Recognition of the Toxin CcdB by a Helical Minibinder

The target was the toxin CcdB from Caulobacteraceae, possibly a single domain of the protein. Its binding site consisted largely of loops, together with nearby strands and helices and the hydrophobic end of the chain.

Target sequence: MRQFDLYENPVASMREGVPFVMVRSSHLLADLTEVVVAPVLARRAVKLTDFEIPIAWDDRSLLISVAGMAAIRSADLRRGITSLAAHEDDIRRAVDRLFTGF

Starting binder, 84 residues: SKIYYLGLAFKYYYELVKAFSEYEDPTESQKEISPLIRNYLKELIEEIEETDDEKEIEVLLMLMKQAVKNAKLVIEQAEKRKNN

Co-folded model of the target and the binder:
Amino acid sequence: MRQFDLYENPVASMREGVPFVMVRSSHLLADLTEVVVAPVLARRAVKLTDFEIPIAWDDRSLLISVAGMAAIRSADLRRGITSLAAHEDDIRRAVDRLFTGF
Amino acid sequence: SKIYYLGLAFKYYYELVKAFSEYEDPTESQKEISPLIRNYLKELIEEIEETDDEKEIEVLLMLMKQAVKNAKLVIEQAEKRKNN
């Protein structure tokens, strides 16, 4: 499990609208009960904001929501899909915007 | 019903506004982030008003709840830095 890894959303009832989650925190390896993830939305018509990053993967239009970041149990992340490390700069910029303003 | 879902959405919006209003002596950078987060929540409320799919509404409400929780955490961390 690495930062920017894309996993299937462990909450089955939400997968239609939120098919994936992206790992944001990889620094918790010593205490690996929880990991911070950003939900990845299947929404194509959502208005772009400073807290959402549009990406394209496997012919799908997806939105990474940094405003929706949450801690989940690391053990719930079972099905790894790909890495979004190619989008690191956009992701870091959005996360920094949320936290640096304070 | 839609009225119930909008009631929850406005509750989350109010929680955010209250958290920012209680934060004392914000910097100029901090003043800039508050309207951005408020606008984000307003966009989600508009989407809740426009969709009839309950599963989609639940996703939008989850995003609102998490955004408010994250904003409150950021404010809490900023207050600790001022006092330390």

Helix 2 of the binder lay across target residues F51 and L98. Helix 3 ran from target M14 and R43, past the A67 to A70 segment, to F99 and the terminal F102. Every structure and every verdict on binding here came from prediction, not measurement. Each trial made a replacement in the best design so far, called the reference.

1. K11E scored level with the reference. Neither lysine nor glutamate at this helix 1 position kept any lasting contact with the target, which probably explains why the charge could be reversed. Binder E43 lost its packing against target K47 at no evident cost.

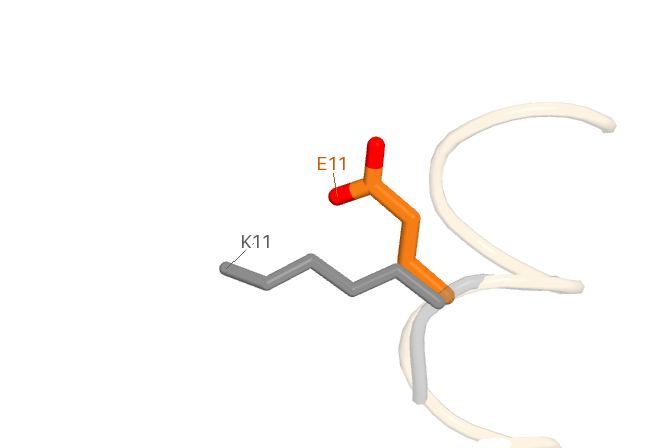
K11E, with the old side chain in gray and the new one in orange; target residues, otherwise blue, are too distant to appear. These views use one predicted model apiece and draw its polar contacts as dashes; some don't hold up in repeat predictions, and the text doesn't count them.

2. V74L was predicted to leave binding about the same. Leucine lay against target F99 and F102 from helix 3, as valine had. Binder A78 lost contact with F102, while binder I33, I37 and E43 reached target G101, F102 and T49, respectively. The aromatic patch apparently accommodated a larger aliphatic group without rewarding it.

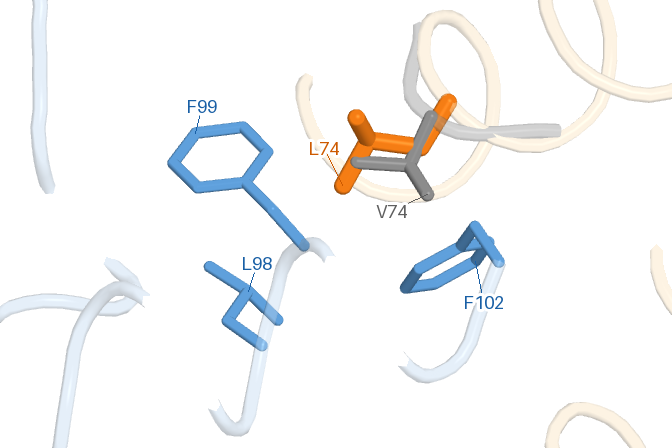
V74L beside target L98, F99 and F102.

3. R81I was neither favored nor disfavored by the calculation. The arginine, near the end of helix 3, had hydrogen bonded to the backbone of target F102; isoleucine made no persistent contact. Binder Y40 also lost its hydrogen bond to target E52, while binder S29 met target G101. Both bonds seemed dispensable in this setting.

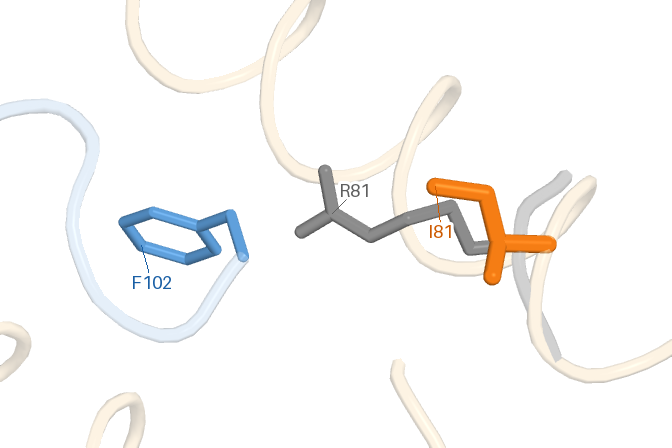
R81I with target F102.

4. L36M scored about the same as the reference. Leucine in helix 2 had rested on target F51, and the longer, flexible methionine reached D50 and R97 as well, while binder E43 left target K47. The wider reach brought no net advantage, and leucine was retained.

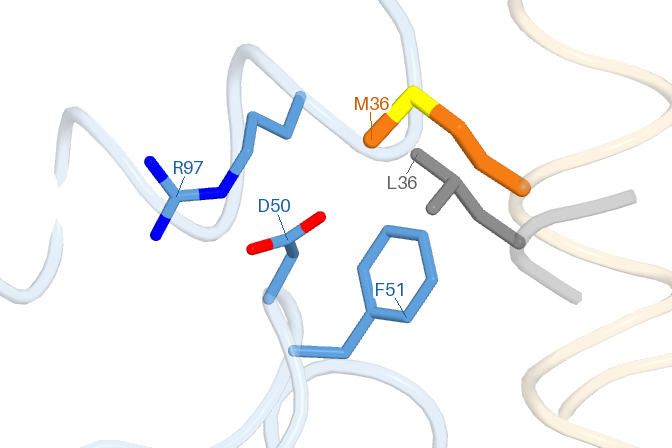
L36M among target D50, F51 and R97.

5. M62K was predicted to impair binding severely. The methionine in helix 3 had packed against target M14, whereas the lysine variant could not be placed reliably on the target. The two side chains are similar in length, so the likely difficulty was bringing a charge into a nonpolar contact.

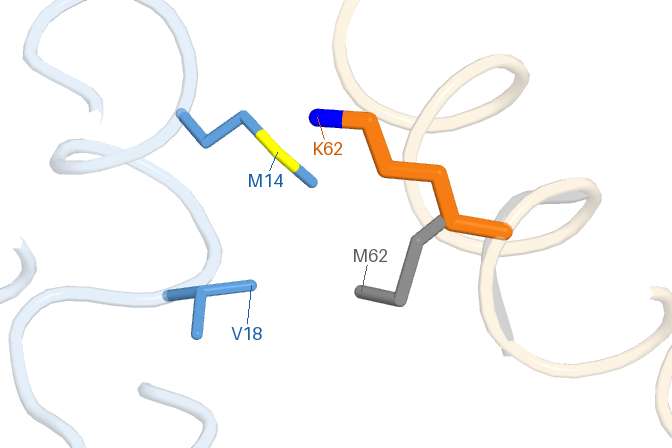
M62K laid onto the earlier design's pose, with target M14 and V18.

6. Q30S left predicted binding essentially unchanged. Glutamine in helix 2 had packed against target G101 and F102 and formed a main-chain hydrogen bond with G101; serine only grazed G101. Among other shifts, binder S29 met G101, binder M62 reached target P39, and the salt bridge from binder E56 to target R43 disappeared. A small polar residue appeared tolerable, but glutamine stayed.

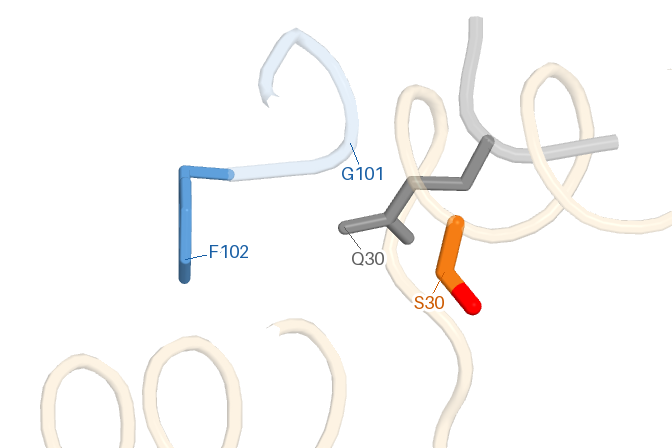
Q30S near target G101 and F102.

7. Q66L scored below the reference. Glutamine in helix 3 had lain against target G68 and A70, and with leucine no dependable binding arrangement emerged. Such small target residues leave their backbone accessible, which plausibly suits an amide better than a branched hydrocarbon unable to form hydrogen bonds.

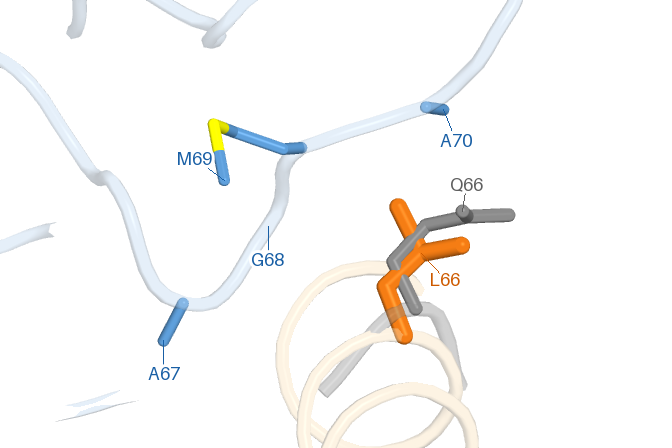
Q66L alongside target A67, G68, M69 and A70.

8. V74R was disfavored by the calculation. Valine had contacted target F99 and F102, but the placement of the arginine variant was uncertain. Since leucine had been tolerated, the charge or greater length of arginine was probably ill suited to this hydrophobic patch.

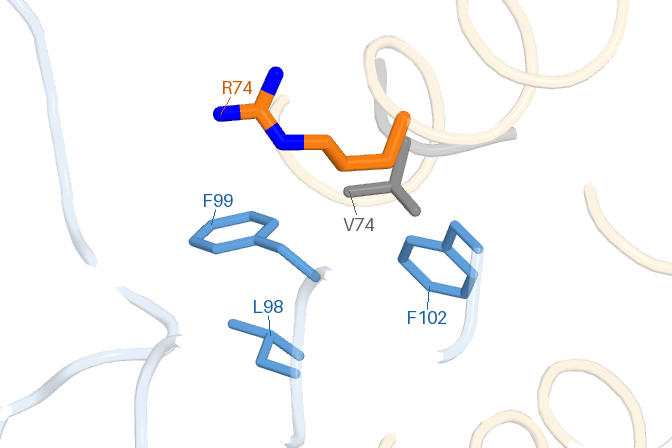
V74R with target L98, F99 and F102.

9. Y40L scored far below the reference. Tyrosine in helix 2 had spanned target T49, F51, E52 and A67 and hydrogen bonded to E52. The leucine variant gave no trustworthy model of the complex. Because the hydrogen bond had vanished harmlessly in trial 3, the broad aromatic ring was probably the greater loss.

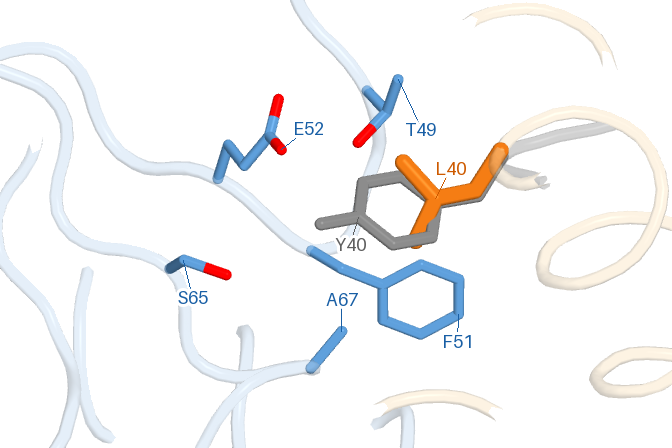
Y40L superimposed on the earlier design's pose, with target T49, F51, E52, S65 and A67.

10. V74A was predicted to improve binding, and the variant became the reference. Alanine touched target F99 and F102 just as valine had, so the contacts did not explain the gain. Its strong preference for helices may have helped. Simple relief of crowding was less convincing, given that the larger leucine had done no harm.

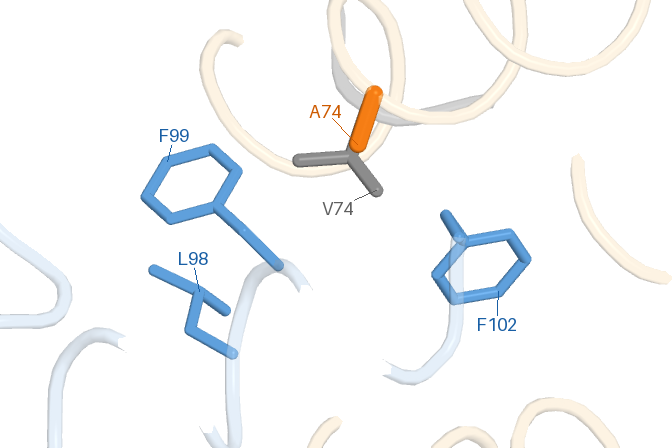
V74A beside target L98, F99 and F102.

11. I37F scored below the new reference. Phenylalanine in helix 2 kept isoleucine's target partners, F51 and L98. Binder I33 lost contact with target R97, although binder Y40 gained a hydrogen bond to target S65, and binder E43 and L63 met target T49 and L41. The rigid ring may have fitted less well, but the contacts gave no clear cause.

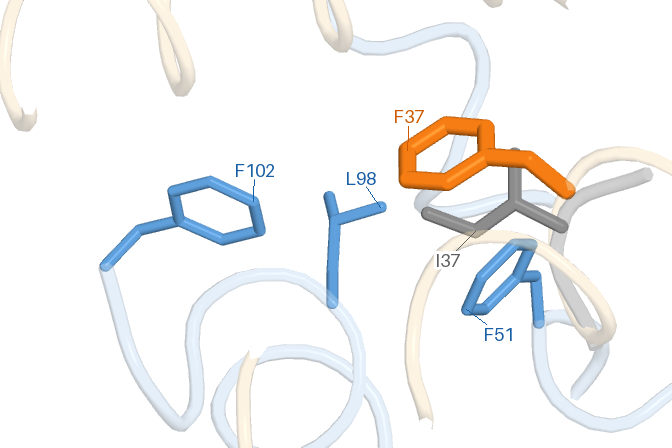
I37F among target F51, L98 and F102.

12. Y40L, now combined with A74, was again strongly disfavored. In the reference, tyrosine still covered target T49, F51, E52 and A67, and with leucine the binding geometry was once more unresolved. The gain at binder position 74 evidently could not compensate for removing the tyrosine.

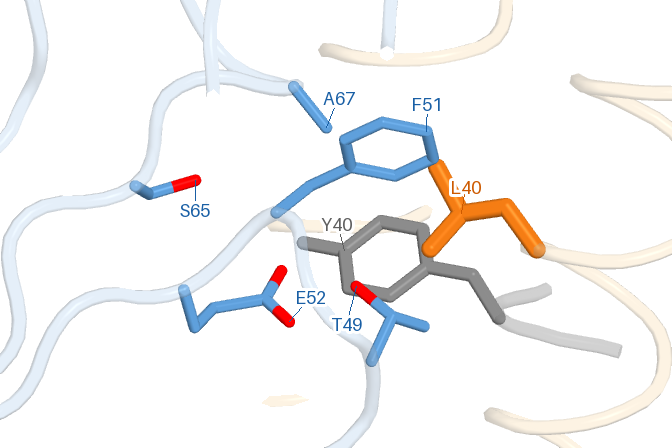
Y40L with target T49, F51, E52, S65 and A67.

13. Q30Y was predicted to impair binding greatly. Glutamine had fitted against target G101 and F102, whereas the tyrosine variant found no well-defined position. Given the tolerance of serine, a bulky ring may have obstructed the close approach of helix 2 to the target's tail.

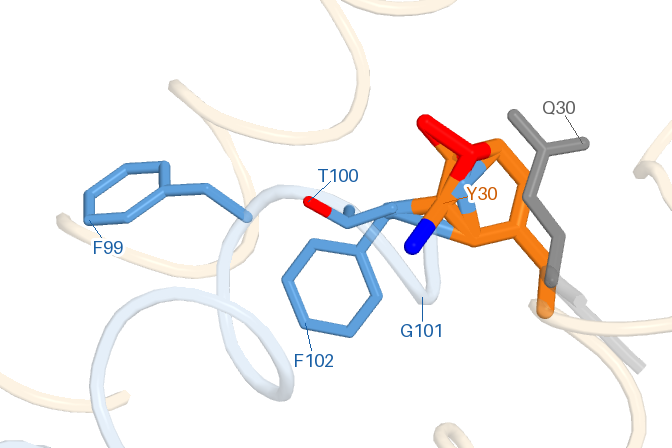
Q30Y near target F99, T100, G101 and F102.

14. E56W scored far above the reference and was carried forward with V74A. This helix 3 glutamate had paired with target R43 in the starting design but had no stable partner in the current reference. Tryptophan packed against target G17, R43 and A45, its broad ring plausibly suiting both the small residues and the long arginine side chain. Helix 2 contacts changed too: binder Y40 exchanged packing on target T49 and E52 for V46, while binder E43 met V46 and hydrogen bonded to the backbone of target K47. These adjustments may have contributed to the gain.

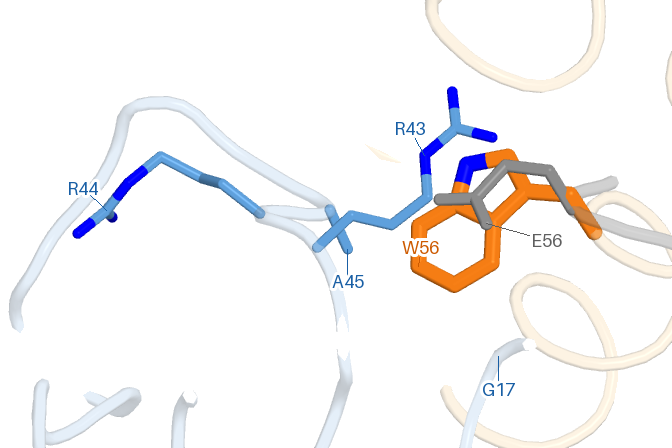
E56W with target G17, R43, R44 and A45.

15. S29N scored on a par with the reference. Serine in helix 2 had brushed target T100 and G101, and the larger asparagine settled against G101. This firmer contact at the rim of the site apparently added little, and serine was kept.

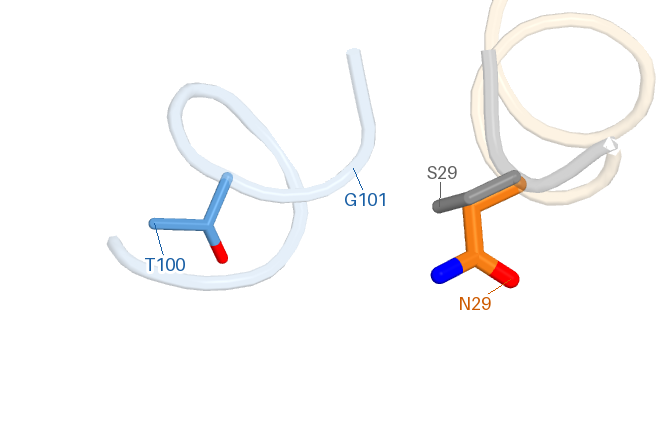
S29N beside target T100 and G101.

16. Q30L was disfavored by the calculation. Glutamine had packed against target G101 and F102 and, in this reference, hydrogen bonded to the backbone of both. Leucine maintained no contact, and binder I75 also parted from F102. Taken with serine and tyrosine, this suggested that the position accepted small or flexible polar groups more readily than bulky, hydrophobic ones.

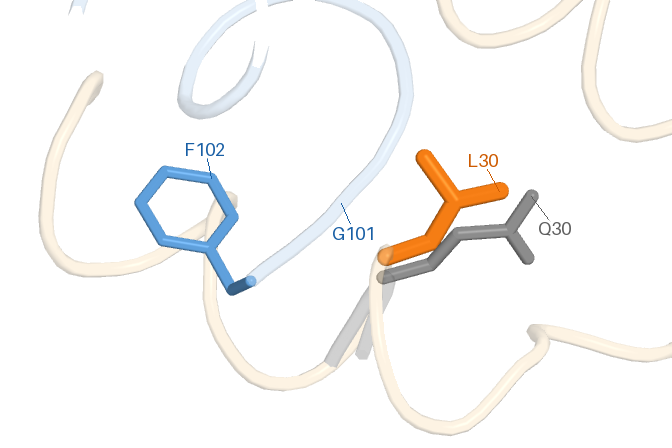
Q30L with target G101 and F102.

17. K55D made no appreciable difference to predicted binding. Lysine in helix 3 had only skimmed target S13 and E16, and aspartate skimmed S13 alone, while binder A74 lost contact with target F102. The position was probably too peripheral for its charge to matter, and the reference stood.

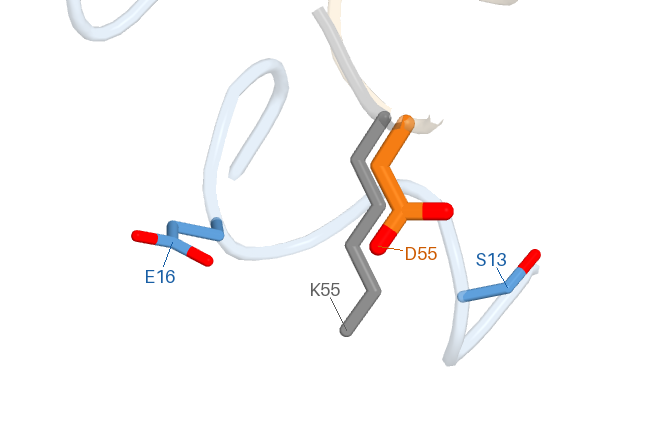
K55D near target S13 and E16.

The best design overall was E56W/V74A, which scored far above the starting binder and had a confidently predicted interface.

Final sequence: SKIYYLGLAFKYYYELVKAFSEYEDPTESQKEISPLIRNYLKELIEEIEETDDEKWIEVLLMLMKQAVKNAKLAIEQAEKRKNN

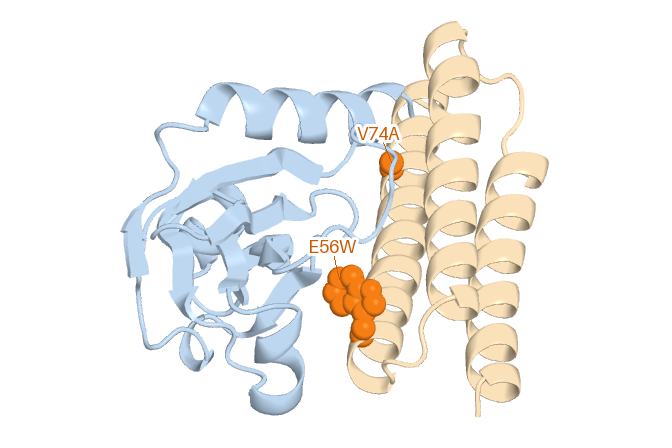
The whole final complex, with the target in pale blue, the binder in pale orange and the replaced side chains, W56 and A74, as orange spheres.

The predictions favored a binder that covered this site with aromatic and nonpolar groups while offering polar partners to exposed target backbone. The clearest preferences were for tryptophan at binder position 56, against target G17, R43 and A45, and tyrosine at 40, against target V46, F51 and A67. Of the residues tried, methionine was preferred at 62, beside target M14; isoleucine at 37, against target F51 and L98; and alanine at 74, against target F99 and F102. Glutamine suited binder position 66, beside target G68 to A70, and position 30, at the target's tail, where serine also served. Binder N70 bonded to the target backbone as well, although its importance went untested.

The calculations argued against lysine at 62 or arginine at 74, leucine in place of the ring at 40, phenylalanine at 37, and bulky hydrophobic groups in place of either glutamine. The replacements tried at binder positions 11, 29, 36, 55 and 81 changed little, and additional contacts alone did not ensure better predicted binding.